# Minibinder variants against a Streptococcus restriction endonuclease subunit S

The target is restriction endonuclease subunit S from Streptococcus.

Target sequence: MNWVQTTLNYIGIISTGNTPSKNSPENYGGEIPFYKPADLLQGELYNATEYLSVLGNTKSRKIKAGSILINGIGNIGIAGIVRVNGAFNQQMHGIEVFNFVNSKFLLLAIQSDFVQKQFKNNTSSTTIPILNKTRFSQTIINFPGIRTQKLIITKAEKLFEKVSQFPE

Starting binder sequence: MITFRQLVDRFGEKKVQEILKELAEEYKEKYKKDKKKGKSEKSRLDYILVLFILNMPFGIPIV

Co-folded model of the target and the binder:
């Protein structure tokens, strides 16, 4: 199997979220998911703890289904796959992957020790850890062709299902 | 879909590693038996994929 070393910047479009003004309550209360770091614990993001109105979404950083969101402030490196188009807050970076990237494979690769150590090495040394967009974009990843990505994910899903059947 | 993170949260990192290593031995034994029969292409691929998921080349997160 042939693997290419690259950076996240070359496999998708990277953006940082924002928060529409909370002083304007008309920005909130609709049906558009507004993803926050706590929502990442779902793994696959079908829901959010907060929602934007159509008006609020005109002021948001948007993210489409199939993208990866990752926490960049505090608990660095927690990640999830977006499943419903929405928006996301300023604590997170998003990557909208190109068509040669399987999102489940990228999530698995981001969770690897190799990638997680780079995130930690590239955080600020302040009291609250921060991984900025530039450092996130430069993260090194080893990346196979799309067919191999799909094979790995199919096997991983079967393995993880088997593990889940073990007693705690 | 079940994620590696969810398994670690539920079972702990050490237990997940132990289970995955045990499962990898099952794939290894399947490949070994098929190799003796002269028809091992699928089980060889399965074993290689399991090894990639566990250890190589991108590493499965332990944390």
């Amino acid at each position: 199997m042939n693997w290419v070393q690259t950076t996240l910047n070359y496999i998708g479009i990277i953006s940082t979220g924002n928060t529409p003004s909370k002083n304007s309550p008309e920005n909130y209360g609709g049906e558009i998911p507004f993803y926050k770091p706590a929502d990442l614990l779902q793994g696959e993001l079908y829901n959010a703890t907060e929602y934007l109105s159509v008006l609020g979404n005109t002021k948001s950083r948007k993210i489409k289904a199939g993208s990866i969101l990752i926490n960049g402030i505090g608990n660095i490196g927690i990640a999830g796959i977006v499943r419903v188009n929405g928006a996301f807050n300023q604590q997170m970076h998003g990557i909208e992957v190109f068509n040669f990237v399987n999102s489940k494979f990228l999530l698995l690769a981001i969770q690897s020790d190799f990638v997680q150590k780079q995130f930690k090495n590239n955080t600020s040394s302040t009291t609250i850890p921060i991984l900025n967009k530039t450092r996130f974009s430069q993260t090194i990843i080893n990346f196979p062709g799309i067919r191999t990505q799909k094979l790995i994910i199919t096997k991983a899903e079967k393995l993880f299902e088997k593990v889940s059947q073990f007693p705690e | 879909m079940i994620t590696f993170r969810q398994l670690v949260d539920r079972f702990g990192e050490k237990k997940v590693q132990e289970i995955l290593k045990e499962l990898a031995e099952e794939y290894k034994e399947k490949y070994k038996k098929d190799k003796k029969k002269g028809k091992s292409e699928k089980s060889r691929l399965d074993y290689i994929l399991v090894l990639f998921i566990l250890n190589m080349p991108f590493g499965i997160p332990i944390v």

All structures and binding outcomes here are computed predictions, and none has been measured.

## The binder's second and third helices

The first trial makes the replacement I19P in the binder's second helix. With it in place, predicted binding is far weaker than for the baseline, meaning the best design so far, which for now is the starting sequence. Binder I19 rests against target V163 and F166, whereas the proline variant cannot be placed on the target with any confidence. Proline lacks the backbone NH that a helix needs for hydrogen bonding, so it probably distorts the helix as well as removing a hydrophobic contact.

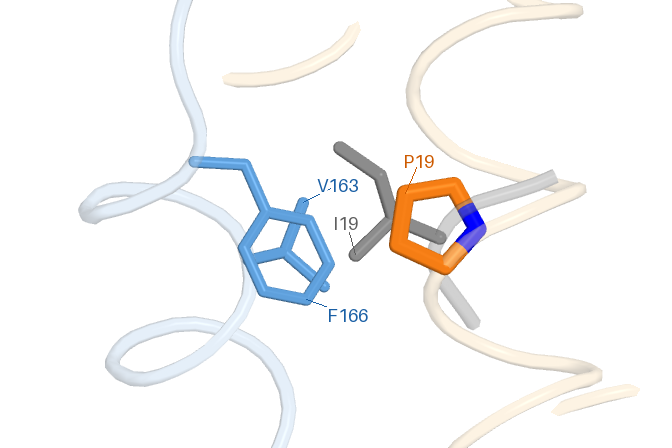
Close-up of I19P with target V163 and F166, showing the old side chain in gray, the new one in orange and target residues in blue. Each close-up shows one of several predicted models, with close polar atoms joined by dashes; the text goes by what most predictions agree on, which may be fewer bonds.

The V50W mutant, altered in the third helix, is predicted to bind far less avidly than the baseline. Binder V50 sits against target K155 and L159. Tryptophan keeps only L159, and binder Y27 also loses its packing against K155. A likely reading is that the space between the helices suits a small hydrophobic side chain, and an indole ring cannot fit without disturbing its neighbors.

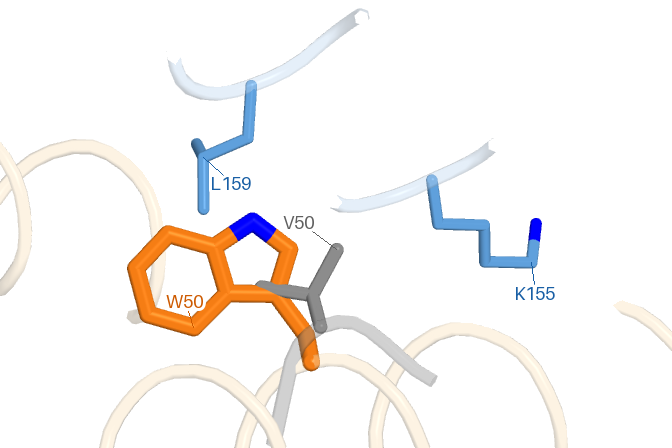
V50W beside target K155 and L159.

L49K, one position earlier, produces looser predicted binding than the baseline. Binder L49 lies across target M1, L151, I152 and K155. Lysine still reaches L151 and K155 but gives up M1 and I152. Elsewhere, binder Y27 comes off K155 and binder I2 picks up target S164. The loss plausibly comes from putting a positive charge on a mostly greasy patch, right beside one of the target's own lysines.

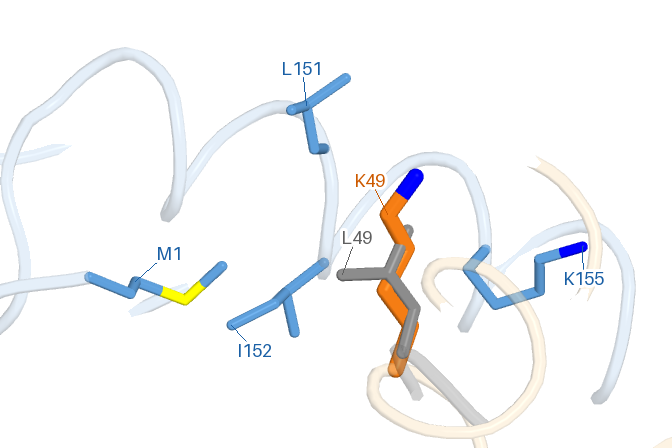
L49K with target M1, L151, I152 and K155.

## The first helix

In the binder's first helix, R10V is expected to make binding worse. R10 hydrogen-bonds to the backbone of target S164 and lies along target E168, forming a salt bridge with it. Valine only grazes E168. It is short, uncharged and has no side-chain donor, which would explain why it cannot stand in for arginine at the target's acidic C-terminal end.

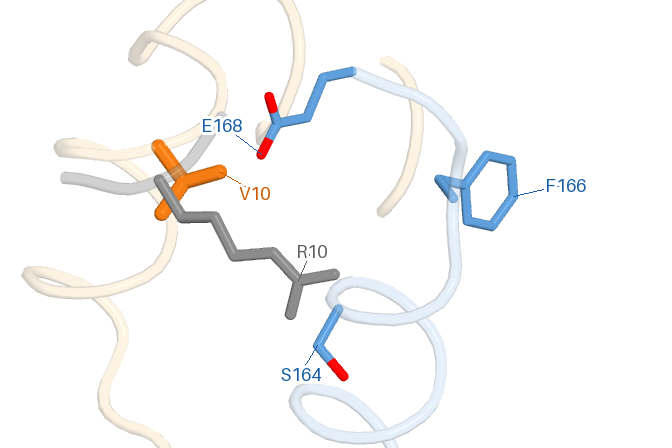
R10V with target S164, F166 and E168.

As for R5S, in the same helix, the modelled binder ends up binding about as well as before. Binder R5 makes only glancing contact with target Q111, while serine forms a hydrogen bond to it. That bond may earn little because both partners could otherwise bond to water. A tie does not displace the baseline, so serine is not carried forward.

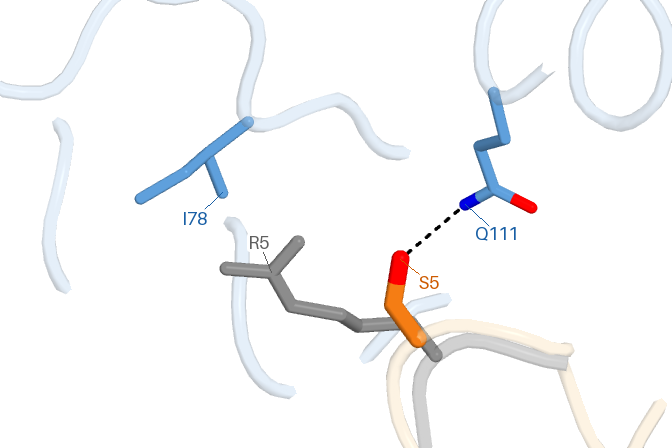
R5S near target I78 and Q111.

Introduced further along the first helix, F11N is a large setback for predicted binding. Binder F11 spreads over target V163, S164, F166, P167 and E168, where a target helix runs out into a loop. With asparagine there is no reliable model of the complex, so the new contacts are unknown. This short polar side chain may lack the reach to replace the ring's packing with any useful interaction of its own.

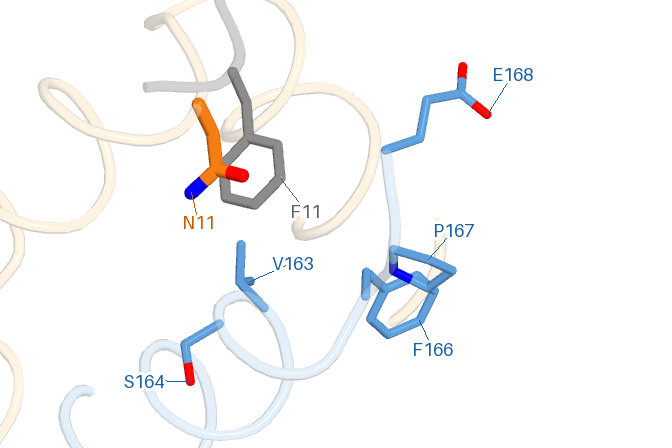
F11N with target V163, S164, F166, P167 and E168.

## Along the target's C-terminal helix

With Y27M in place in the binder's second helix, computed binding is weaker than for the baseline. Y27 leans on target K155 and hydrogen-bonds to target K162. Methionine merely brushes L159 and K162 of the target, and binder L49 loses target L151. Tyrosine seems suited to these lysines because it offers a ring for their aliphatic stems and a hydroxyl for an amino tip, a combination methionine lacks.

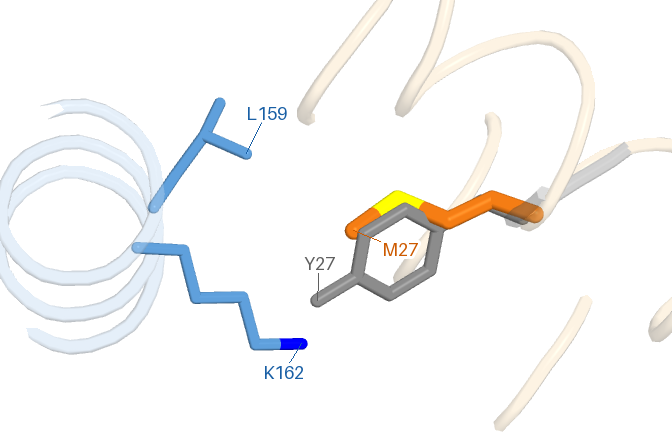
Y27M with target L159 and K162, the old binder laid onto the new pose.

The I2V mutant, changed in the binder's N-terminal loop, is predicted to bind much as the baseline does. Valine keeps isoleucine's contacts with target F160 and E161 and adds S164. Further away, packing is lost between binder L23 and target K162, and between binder Y27 and target K155. Either branched hydrophobic residue appears adequate here, and I2 stays.

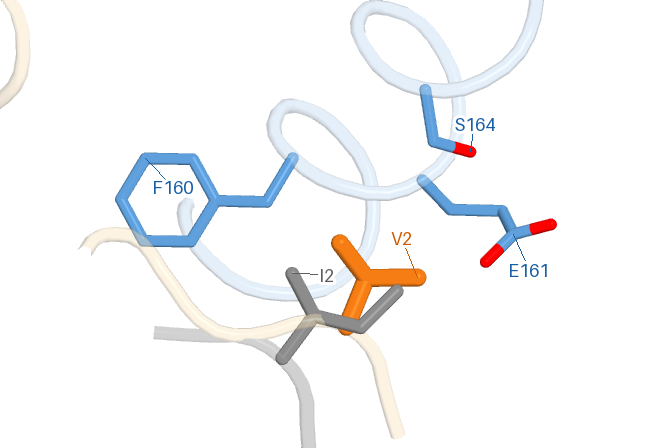
I2V beside target F160, E161 and S164.

I53D in the third helix gives looser modelled binding than the baseline. Binder I53 nestles against target K155, A156 and L159, while aspartate only skims L159 and F160. The surroundings shift too: binder L20, L23 and Y27 lose their packing against target V163, L159 and K155 respectively, although binder L45 gains L151 and K155. A carboxylate is costly to strip of water, and this nonpolar surface probably offers little in return. No salt bridge to K155 appears.

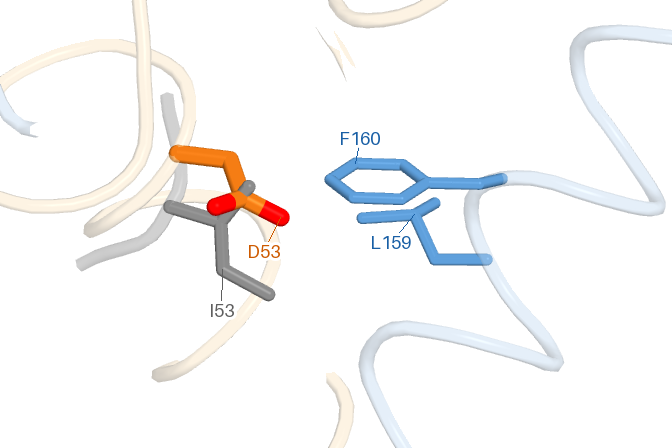
I53D with target L159 and F160, the old binder superimposed on the new pose.

## The first helix near target Q42, I78 and Q111

Q6Y makes no real difference to predicted binding. Binder Q6 hydrogen-bonds to the backbone of target Q42, whereas tyrosine finds no lasting contact with the target. Meanwhile, binder R5 settles against target I78. Either the hydrogen bond is worth little or the neighboring contact offsets its loss, and this trial cannot separate the two. The starting sequence remains the baseline.

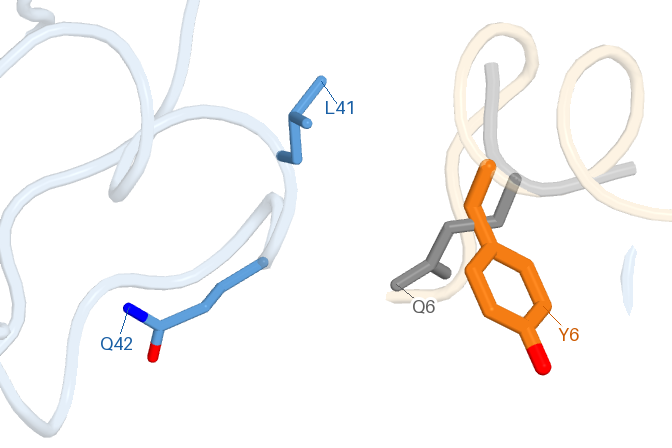
Q6Y near target L41 and Q42.

As for R5Q, the binder ends up binding better in the prediction. Where arginine hardly meets target Q111, glutamine packs against both Q111 and I78, and the gain comes despite binder Y27 losing its packing against target K155. Glutamine may simply be the right length to lie against this surface, reaching further than serine without arginine's bulk and charge. R5Q is carried forward into the baseline.

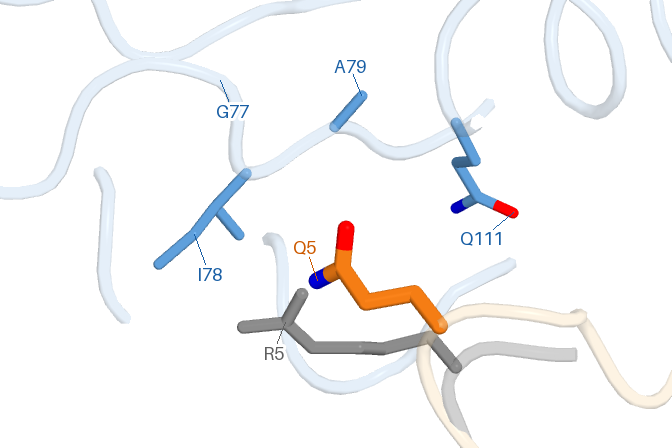
R5Q with target G77, I78, A79 and Q111.

Introduced at that same position, Q5V is a predicted setback relative to the new baseline. Valine loses target I78 and keeps only marginal contact with Q111. Binder Q6 also loses its hydrogen bond to target Q42, and a backbone hydrogen bond with target D113 passes from binder P57 to M56. Hydrophobicity alone evidently does not secure the I78 contact, and a short, branched side chain probably cannot span the gap. Q5 is kept.

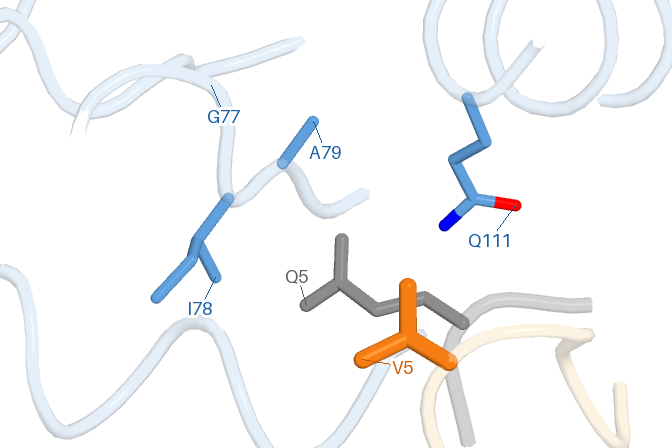
Q5V with target G77, I78, A79 and Q111.

## The third helix and the surfaces on either side

With F52I in place, predicted binding is stronger than for the baseline. In the baseline model, binder F52 contacts target M1 and I152. Isoleucine holds both and adds target W3, while neighboring binder I53 gains I152. The smaller side chain seems to fit more snugly where the target's N-terminus meets its C-terminal helix, while keeping the contact hydrophobic. The baseline now carries R5Q/F52I.

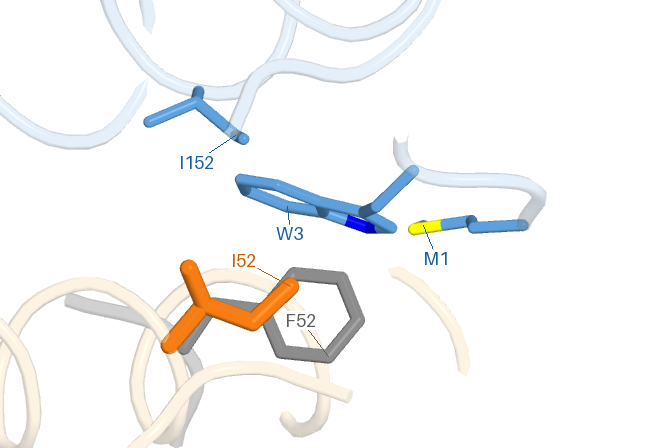
F52I with target M1, W3 and I152.

The L45I mutant, altered earlier in the same helix, is expected to bind less avidly than this baseline. Binder L45 is only just in touch with target M1 and L151, and isoleucine makes no consistent contact. So small a change in contacts does not explain the result well. Isoleucine's branch next to the backbone is less favorable in a helix, which might contribute. L45 stays.

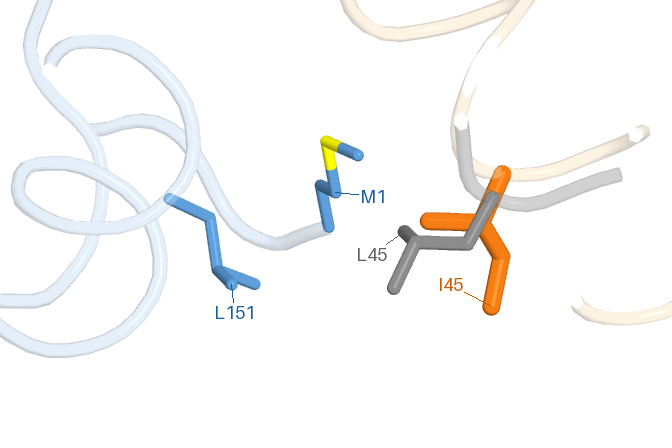
L45I near target M1 and L151.

P57L, at the far end of the third helix, produces much tighter predicted binding than the baseline. Binder P57 here only grazes target S112 and D113. Leucine packs against target L108 and F160, and its backbone hydrogen-bonds with that of D113. Elsewhere, binder Y27 gains a hydrogen bond to target K155, while binder I53 gives up F160.

Leucine plausibly helps in two ways. Its side chain bridges hydrophobic residues from separate target helices, and removing the proline ring restores a backbone NH and frees the local geometry. Both come with the same replacement, so their shares are unknown. The baseline becomes R5Q/F52I/P57L.

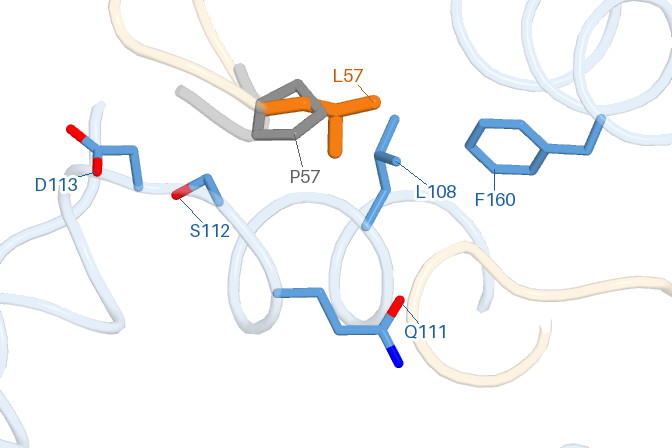
P57L with target L108, Q111, S112, D113 and F160.

## The rim near target D113 and Q42

E13Y, early in the binder's second helix, leaves computed binding essentially unchanged. E13 has no persistent contact with the target, and tyrosine only brushes target D113. The position appears too peripheral for either the lost charge or the added ring to matter much, and the replacement is not kept.

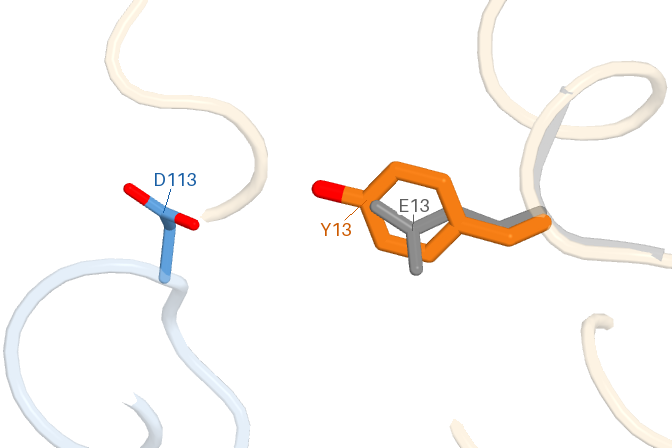
E13Y near target D113.

As for Q6M, the binder is predicted to end up binding about as well as before. In this baseline, binder Q6 hydrogen-bonds to the backbone of target L41 and Q42, and methionine trades that for packing against Q42. Binder M1 shifts its packing from target E157 to E44, binder R10 gains packing against target E168, and binder L57 loses target L108. Together with Q6Y, this suggests that the hydrogen bonding at position 6 is dispensable. The baseline keeps Q6.

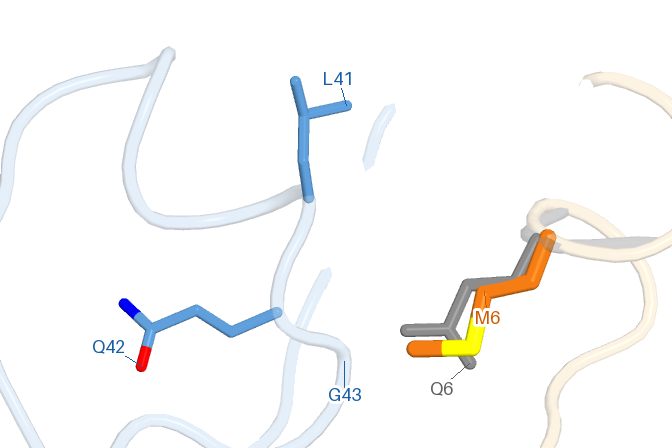
Q6M with target L41, Q42 and G43.

## The target's C-terminal tail

Introduced into the first helix, F11Y is a neutral change for predicted binding. Tyrosine preserves the contacts that binder F11 makes with target V163, S164, F166 and E168, and adds hydrogen bonds to the backbone of V163, S164 and F166. Binder R10 also gains packing against E168, and binder K15 bonds to the backbone of target P167. The added bonds may do little more than repay the cost of taking polar groups out of water. F11 is retained.

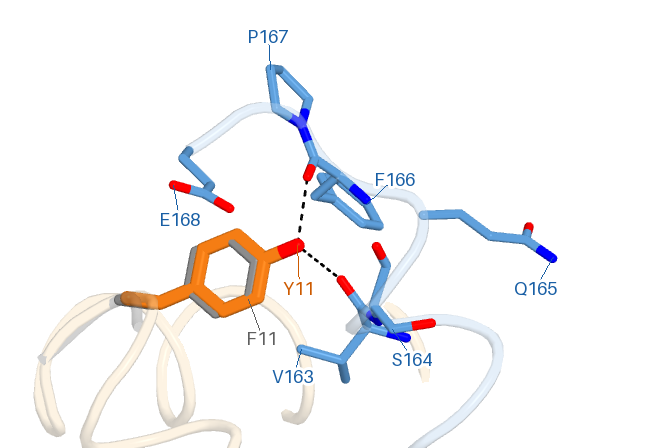
F11Y with target V163, S164, Q165, F166, P167 and E168.

With F11Q in place, modelled binding is about the same as for the baseline. Of the ring's packing partners, glutamine keeps only target E168, but it hydrogen-bonds to the backbone of V163 and F166. Binder V16 gains contact with V163, while binder R10 loses both its bond to target S164 and its salt bridge with E168.

An aromatic ring is therefore not required here in this background. Glutamine is one methylene longer than asparagine, which may let it reach backbone groups that the shorter amide cannot. However, F11N was tried in the starting sequence, so the replacements made since could also account for the difference. The baseline is unchanged.

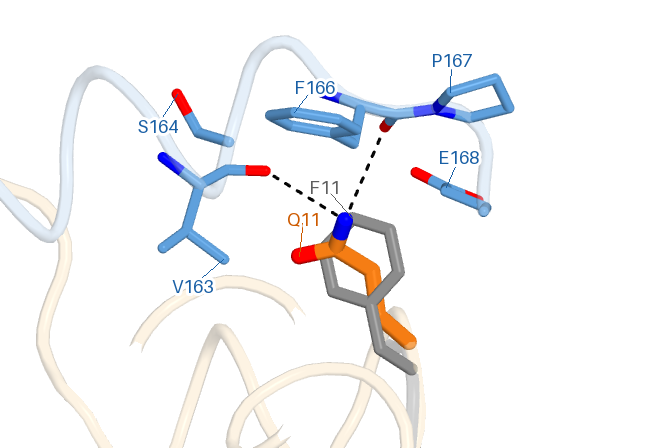
F11Q with target V163, S164, F166, P167 and E168.

## The interface as a whole

The best-ranked variant is R5Q/F52I/P57L. It is predicted to bind far better than the starting design, and its interface is modelled with confidence.

Final binder sequence: MITFQQLVDRFGEKKVQEILKELAEEYKEKYKKDKKKGKSEKSRLDYILVLIILNMLFGIPIV

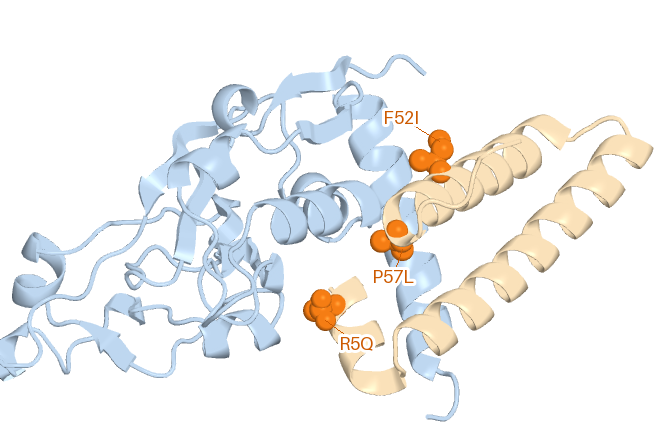
The whole final complex, with the target in pale blue, the binder in pale orange and the side chains that differ from the start as orange spheres.

The predictions favor a binder that covers the target's C-terminal helix and tail, from L151 to F166, with well-fitted hydrophobic side chains. Binder I19, L49, V50 and I53 carry this surface, alongside L7, L20 and L23, which were not varied. On either side, the models prefer isoleucine over phenylalanine at binder position 52, against target M1, W3 and I152, and strongly prefer leucine over proline at 57, against target L108 and F160 and the backbone of D113.

Around that core, they favor side chains with enough reach: binder Q5 for target I78 and Q111, binder R10 for target S164 and E168, and binder Y27 for the lysines of the target helix. Binder position 11 accepts phenylalanine, tyrosine or glutamine in the final background, while positions 2, 6 and 13 tolerate the replacements tried without any predicted gain.

The predictions argue against proline at binder position 19, tryptophan's bulk at 50, and charge in the hydrophobic patch, as with lysine at 49 or aspartate at 53. They also disfavor valine at 5 or 10, methionine at 27, isoleucine at 45 and, at least in the starting background, asparagine at 11. Added side-chain hydrogen bonds bring no clear benefit in this series, whereas every predicted improvement comes with new packing against hydrophobic target residues.